Q: What is the target?

A: A hydrogenase maturation protease from Chloroflexota.

Q: Here is its sequence: MQPVLRTRIIGLGNPILGDDGIGWRVAEQIEKEIEAKRNLYPHLSIDIQMFSLGGLSLMEQMIDTDAVILIDAIQTGHHPIGSVYKLGLHDLPNFSAAHTTSAHDTSLQNALQAGRLMGAHLPEIIHIVAIEVEKVYEFSDQLSPPVEQAIPLACQAVWDYLSELEAIR

And the starting 68-residue minibinder: MKSKREKEAKEILKYADKNTDDPQLKAQIEEAVEFFLEHPDLNYKKLFKRAKFQIKLMKRRKKKKKKR

A model of the two together, with the target as the first chain:
Amino acid sequence: MQPVLRTRIIGLGNPILGDDGIGWRVAEQIEKEIEAKRNLYPHLSIDIQMFSLGGLSLMEQMIDTDAVILIDAIQTGHHPIGSVYKLGLHDLPNFSAAHTTSAHDTSLQNALQAGRLMGAHLPEIIHIVAIEVEKVYEFSDQLSPPVEQAIPLACQAVWDYLSELEAIR
Amino acid sequence: MKSKREKEAKEILKYADKNTDDPQLKAQIEEAVEFFLEHPDLNYKKLFKRAKFQIKLMKRRKKKKKKR
């Protein structure tokens, strides 16, 4: 009998800043769909959370999990708005600064290192679903059309990661 | 010019301090206020309405979580 892999899906961003809310919207959509799909993942314990946190605070929300899927906006400027990326943690060098109030926040990588040195149980597997956005100049819970249209593809990337995790078990 | 928008920003932040202790929600509102200050064309009433709604929404979610 294989132990259940504790898996947390985390929607990140600021839901009152337009397209920066895409991570929350994708996580909400996964939350709506997950109950019909749990039988596909018998070896995963899946919970879904949404946060506007980074750095040490975000690391704290990963304690006592085995795998994490982060869902987040990214502003590369290199691909069309609404493009979906599947990334690892090391592909996002300024990740924590993108989602909180200050560039002074410790990077998620540094927070994870510190937490592990302090003896916290932190996930060995961290996957990222990122969605290309433009900087949003609006106080709104609405997504722009191309980012709204990215939700199904972003959700599929999450389901693909969950299938990958299930296959490893 | 700057002092009016700065007073408006302080009003929203003061409202958030009085109405929530949630650090996540404070961070959301602080980021939105910084955005407002950087972009003079953005609407104060829209920001404040959105901030108030978000505070109310998160209080409802916190109450449901405690009951479980």

Where do they meet?

A: The binder's second and third helices lie against target loops bearing Asn14 to Leu17, Ser52 and Tyr137 to Asp141, and a helix bearing Trp24 and Glu28. All structures and effects here are computed predictions, not measurements. Swapped residues are the binder's, their partners are the target's, and the baseline is the best design so far.

Q: Alanine 27 grazes Ser52. Is swapping it to arginine a predicted downgrade?

A: No, an upgrade, and it becomes the baseline. Arginine also brushes Leu53, though such light contact hardly explains the gain.

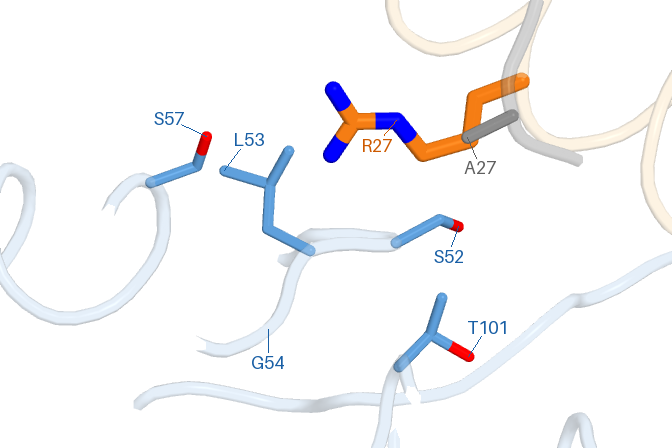
Alanine 27 to arginine near Ser52 and Leu53, with the old side chain gray, the new orange and target residues blue. In every panel, a dashed line is a polar contact in that particular model; a bond that most other predictions lack is treated as absent in the text.

Q: Alanine 32 rests against Phe139. What is the predicted effect of alanine 32 to glycine?

A: Strongly negative, with no reliable placement on the target. Glycine probably loosens the helix while removing a nonpolar contact.

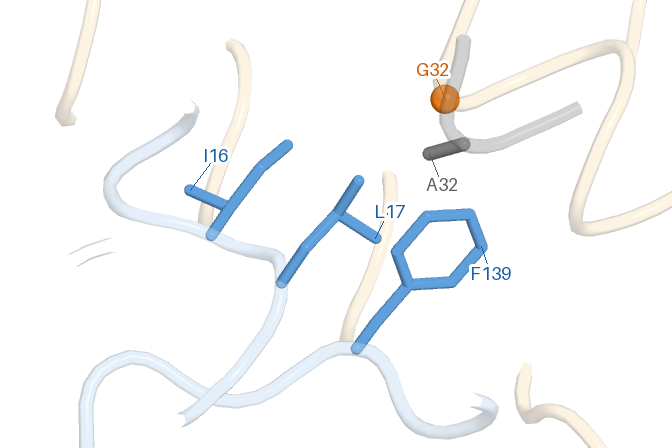
Alanine 32 to glycine beside Ile16, Leu17 and Phe139.

Q: Take glutamine 24 to arginine, alanine 32 to aspartate, phenylalanine 35 to alanine and glutamine 54 to leucine. The originals touch Met50 through Ser52, Phe139, Leu17 and Tyr137, and Ile16, respectively. Is predicted binding compromised?

A: Yes, severely, and no dependable complex emerges. Aspartate beside an aromatic ring is one suspect.

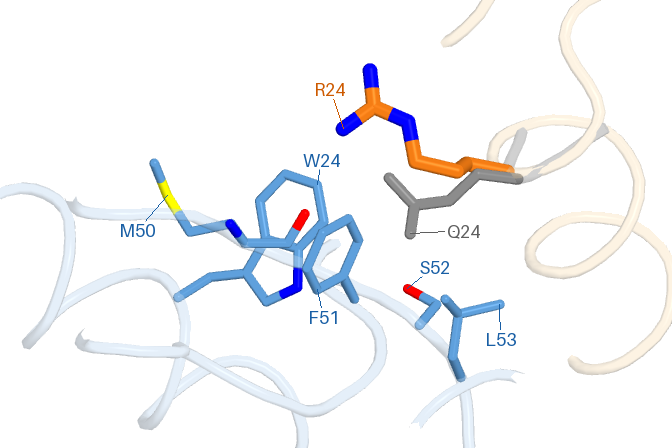
Glutamine 24 to arginine, overlaid on the baseline pose near Phe51 and Ser52.

Q: Next come glutamate 31 to asparagine, leucine 42 to tryptophan, arginine 50 to isoleucine and glutamine 54 to aspartate. Glutamate hydrogen-bonds to Asn14, leucine meets Tyr137 and Phe139, and the others touch Ile16. Stronger or weaker in prediction?

A: Far weaker, with the binder's position uncertain. Tryptophan may crowd the aromatic pair.

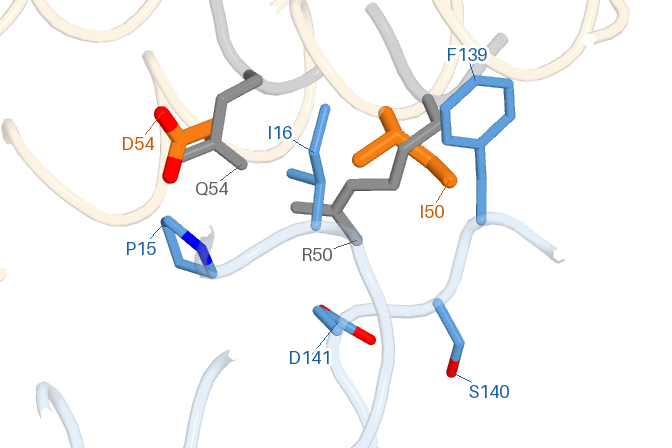
Arginine 50 to isoleucine and glutamine 54 to aspartate near Ile16 and Asp141.

Q: Consider arginine 27 to glutamine, alanine 32 to asparagine, phenylalanine 35 to leucine and histidine 39 to methionine. The originals skim Leu53, lean on Phe139 and, for the last two, touch Tyr137. A predicted downgrade?

A: Yes, a large one, without convincing docking. Position 32 may lack room for asparagine.

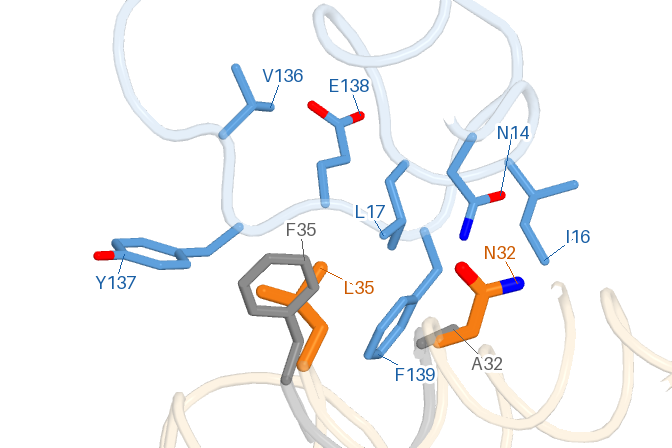
Phenylalanine 35 to leucine and alanine 32 to asparagine, overlaid on the baseline pose near Tyr137 and Phe139.

Q: What is the expected effect of glutamine 24 to methionine, arginine 27 to tryptophan, alanine 32 to methionine and lysine 46 to methionine? The first two currently contact Ser52, the others Phe139.

A: Strongly negative, with no trustworthy arrangement. Losing the binder's Ala32 is again a possible cause.

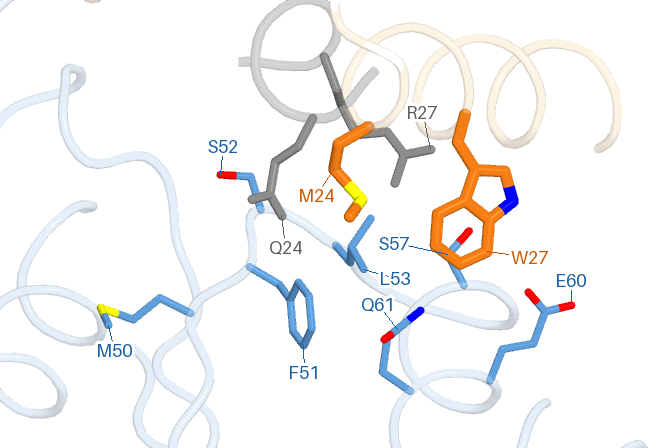
Glutamine 24 to methionine and arginine 27 to tryptophan near Phe51, Ser52 and Leu53.

Q: Try glutamine 28 to asparagine, isoleucine 29 to glutamine, glutamate 31 to asparagine and phenylalanine 35 to threonine. Positions 28 and 31 hydrogen-bond to Asn14, 29 grazes Ile16, and 35 meets Tyr137. Does modelled binding suffer?

A: Yes, badly, and the placement is unreliable. Asparagine and threonine favor helices poorly, which may contribute.

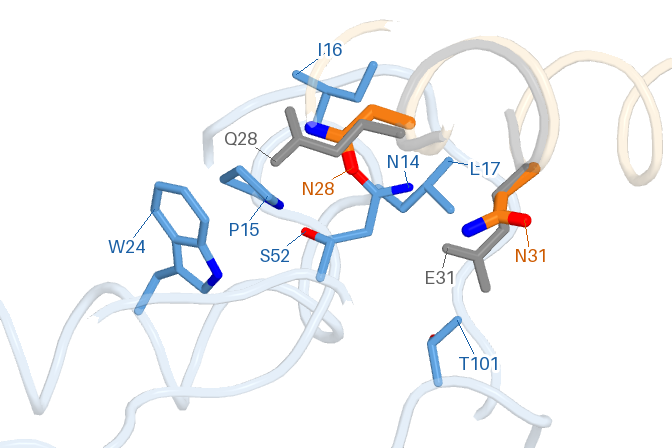
Glutamine 28 and glutamate 31 to asparagine, overlaid on the baseline pose near Asn14 and Pro15.

Q: Now glutamine 28 to alanine, glutamate 31 to glutamine, arginine 50 to valine and leucine 57 to arginine. The first two bond to Asn14, arginine spans Ile16 and Phe139 through Asp141, and leucine has no steady partner. Predicted stronger or weaker?

A: Much stronger, and all four carry forward. Alanine keeps the backbone bond to Asn14 and meets Trp24, glutamine bonds to Asn14 and Thr101, and valine retains arginine's partners. The binder's new Arg57 forms a salt bridge with Glu28, a plausible contributor, though no swap is isolated.

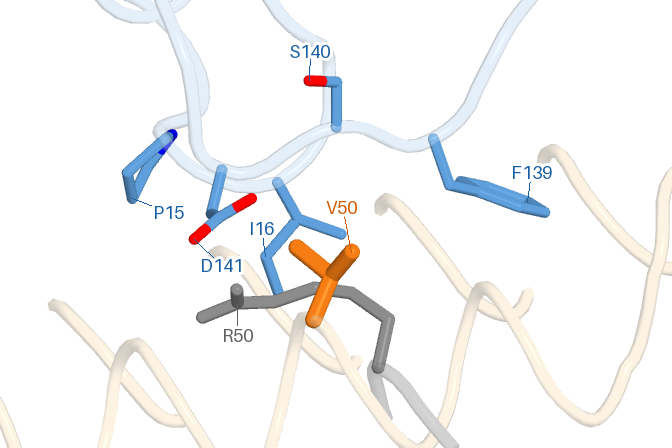
Arginine 50 to valine beside Ile16, Phe139 and Asp141.

Q: Take glutamine 24 to valine, phenylalanine 53 to lysine, glutamine 54 to glutamate and arginine 61 to phenylalanine. Their respective partners include Trp24, Asp141, Pro15 and the target's Glu31. A predicted downgrade?

A: No, an upgrade, giving a new baseline. Valine keeps the packing on Trp24, Met50 and Phe51. Lysine pairs with Asp141 and glutamate with Arg25, while phenylalanine gives up a salt bridge but reaches Met50. Better charge matching may help.

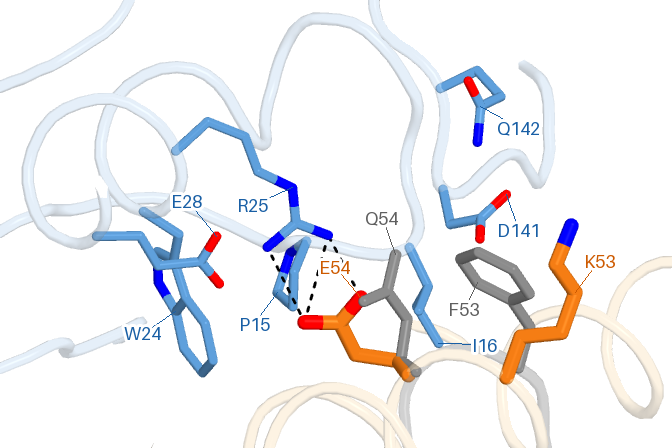
Glutamine 54 to glutamate and phenylalanine 53 to lysine near Arg25 and Asp141.

Q: What is the predicted effect of leucine 42 to aspartate, arginine 57 to lysine, phenylalanine 61 to tyrosine and arginine 68 to methionine? Leucine touches Phe139, phenylalanine Met50, and the arginines pair with the target's Glu28 and Glu31.

A: Strongly negative. Both salt bridges vanish, tyrosine leaves Met50, and aspartate sits against Phe139. Lysine may be too short to reach Glu28.

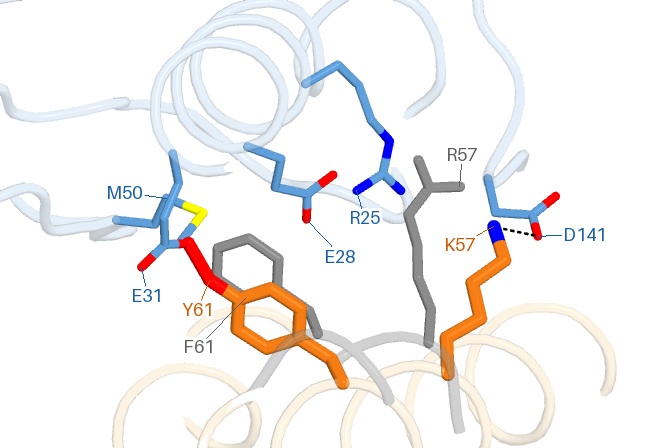
Phenylalanine 61 to tyrosine and arginine 57 to lysine near Glu28, Glu31 and Met50.

Q: Do phenylalanine 35 to aspartate, leucine 42 to isoleucine, alanine 51 to tyrosine and arginine 57 to glutamine compromise predicted binding? The first two lie against Phe139, alanine grazes Ile16, and arginine bridges to Glu28.

A: Yes, heavily, leaving no credible complex. Lost aromatic packing and lost charge could both matter.

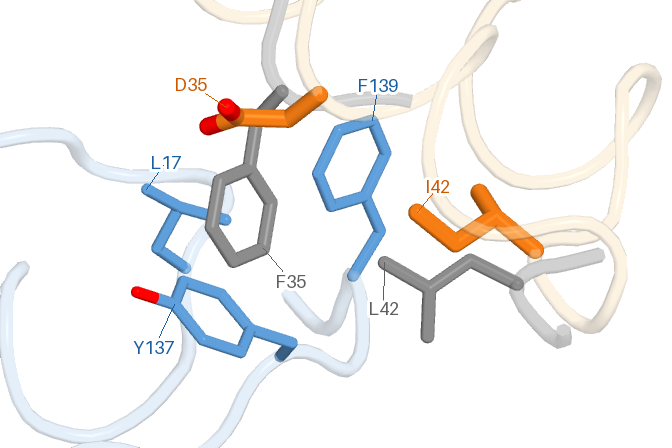
Phenylalanine 35 to aspartate and leucine 42 to isoleucine near Tyr137 and Phe139.

Q: Consider leucine 25 to valine, phenylalanine 35 to arginine, phenylalanine 61 to glutamine and arginine 68 to alanine. The originals touch Trp24, Tyr137 and Phe139, Met50, and the target's Glu31, respectively. Expected to be stronger or weaker?

A: Neither, about on par, so the baseline stays. Arginine lies along Leu17 and Tyr137, while the other three lose most or all contact. Those contacts seem dispensable, unless the binder's Arg27 compensates through its new bond to Ser52.

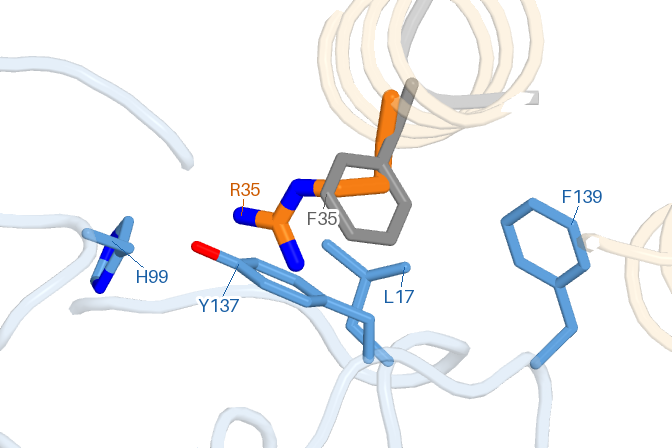
Phenylalanine 35 to arginine near Leu17, Tyr137 and Phe139.

Q: Phenylalanine 36 sits against Phe139. Is phenylalanine 36 to lysine a predicted downgrade?

A: Yes, a downgrade. Lysine still touches the ring, but a flexible, charged chain probably suits it less well.

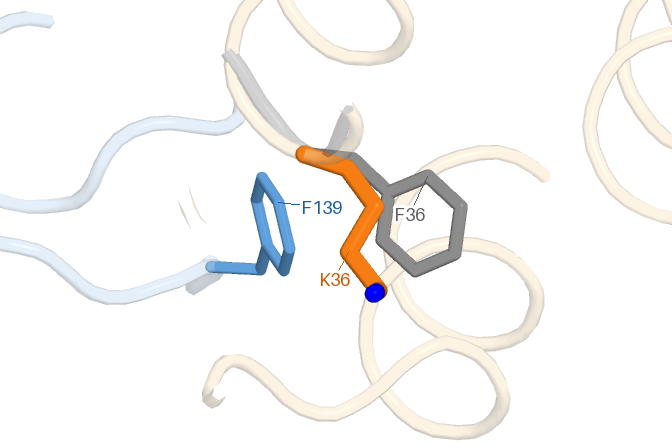
Phenylalanine 36 to lysine beside Phe139.

Q: What is the modelled effect of leucine 42 to phenylalanine, leucine 47 to arginine, valine 50 to glutamine and lysine 65 to serine? The first three surround Phe139, and lysine pairs with the target's Glu31.

A: Strongly negative, with no assured fit. Added bulk and polarity probably disturb the nonpolar cradle around Phe139.

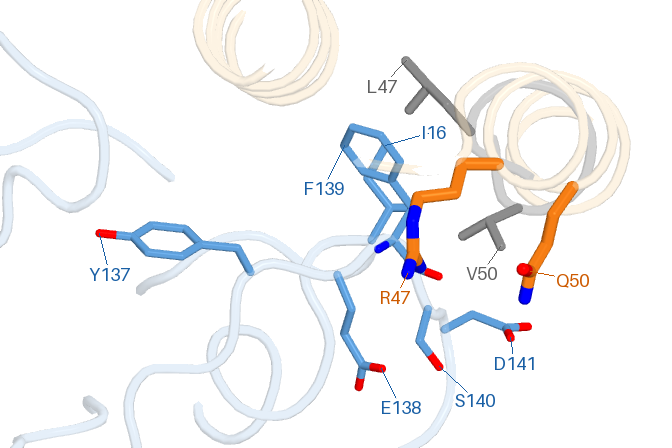
Valine 50 to glutamine and leucine 47 to arginine, overlaid on the baseline pose near Ile16 and Phe139.

Q: Do arginine 27 to alanine, valine 50 to leucine, arginine 57 to leucine and arginine 68 to lysine compromise expected binding? The originals meet Leu53, Ile16 and Phe139, Glu28, and the target's Glu31, respectively.

A: Yes, greatly. Positions 27 and 50 keep their partners, but 57 and 68 lose their salt bridges, perhaps the main cost.

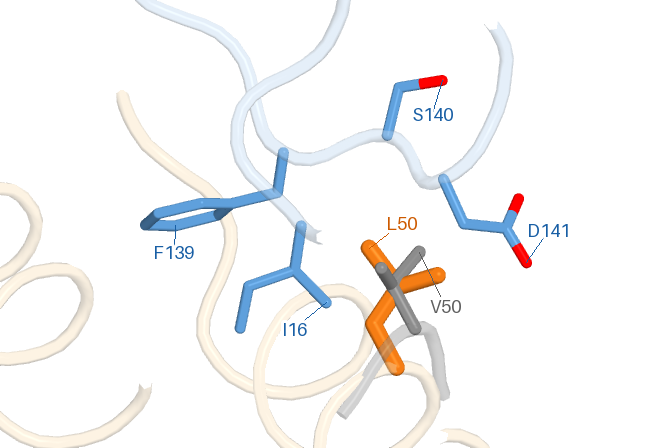
Valine 50 to leucine near Ile16, Phe139 and Asp141.

Q: Try glutamine 31 to glutamate, valine 50 to alanine, glutamate 54 to leucine and arginine 57 to leucine. These currently engage Ser52, Ile16 and Phe139, Arg25, and Glu28. Stronger or weaker in prediction?

A: Far weaker. Both salt bridges go, alanine reaches only Ile16, and the new glutamate approaches Asp20, likely adding repulsion.

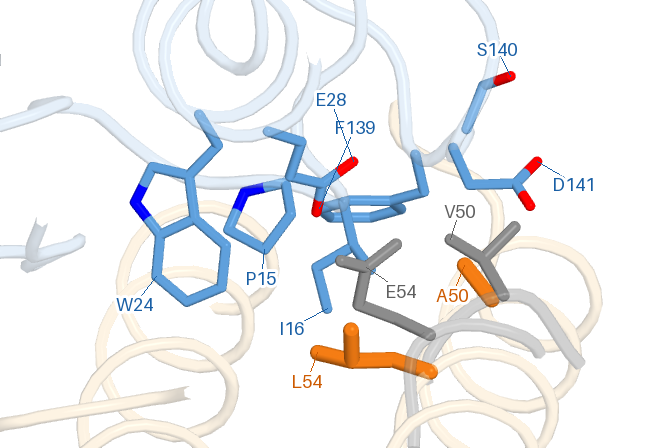
Glutamate 54 to leucine and valine 50 to alanine near Pro15, Ile16 and Phe139.

Q: Isoleucine 12, in the first helix, has no lasting target contact. Is isoleucine 12 to valine a predicted downgrade?

A: No, essentially a lateral move, and it is not kept. Valine also stays clear of the target.

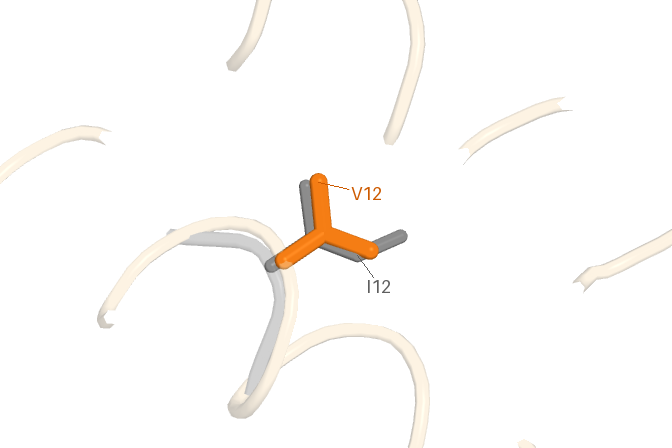
Isoleucine 12 to valine, with no target residue close enough to draw.

Q: Arginine 57 pairs with Glu28 and lies against Arg25. What is the predicted effect of arginine 57 to aspartate?

A: Strongly negative. The bridge disappears and aspartate sits near the like-charged Asp141. This lone swap suggests that losing this arginine also hurt the combined designs.

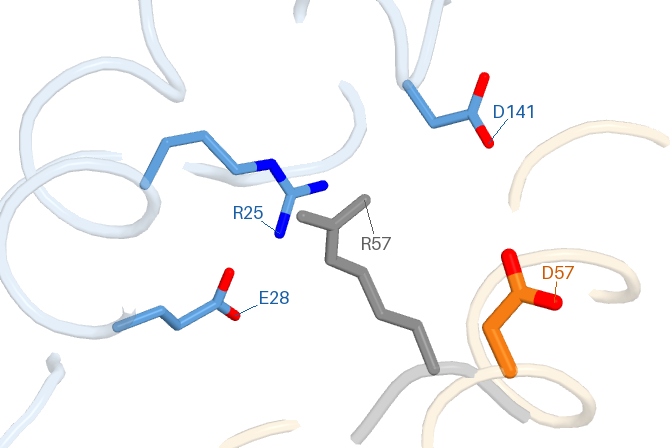
Arginine 57 to aspartate near Arg25, Glu28 and Asp141.

Q: Take valine 24 to glutamine, arginine 27 to alanine, glutamate 54 to glutamine and arginine 57 to leucine. The originals meet Trp24, Leu53, Arg25 and Glu28, respectively. Is predicted binding compromised?

A: Yes, severely. Position 24 gains hydrogen bonds to Ser52, which apparently cannot offset losing the bridges to Arg25 and Glu28.

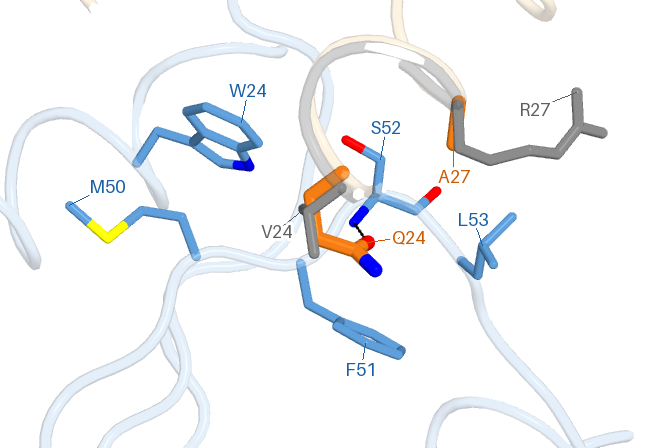
Valine 24 to glutamine and arginine 27 to alanine near Phe51, Ser52 and Leu53.

Q: Which design is best overall?

A: The one completed by the swaps at 24, 53, 54 and 61, predicted to bind far better than the start, with a confidently modelled interface: MKSKREKEAKEILKYADKNTDDPVLKRAIEQAVEFFLEHPDLNYKKLFKVAKKEIKRMKRFKKKKKKR

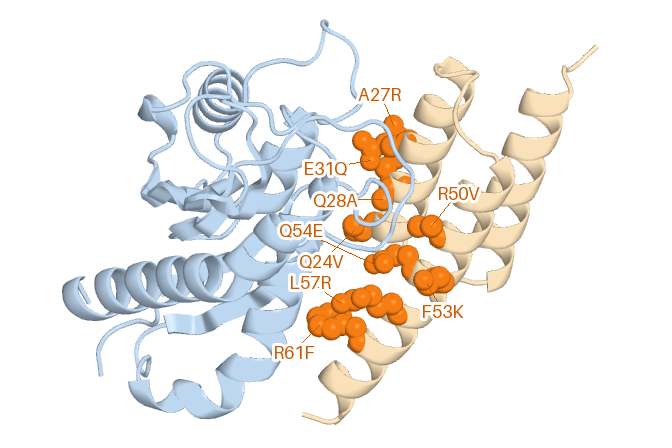
The final complex, target pale blue and binder pale orange, with changed side chains as orange spheres.

Q: What does this target want from a binder?

A: The predictions favor nonpolar packing around the target's Phe139 and Ile16, supplied by the binder's Ala32, Phe36, Leu42, Leu47 and Val50. They favor matched charges alongside: arginine at 57 for Glu28, glutamate at 54 for Arg25 and lysine at 53 for Asp141, though the last two are never tested alone. The best design also has arginine at 27 by Leu53, glutamine at 31 for Ser52, and compact side chains at 24 and 28 against Trp24. Binder positions 12, 25, 35, 61 and 68 tolerate some change. The predictions most directly disfavor glycine at 32, lysine at 36 and aspartate at 57.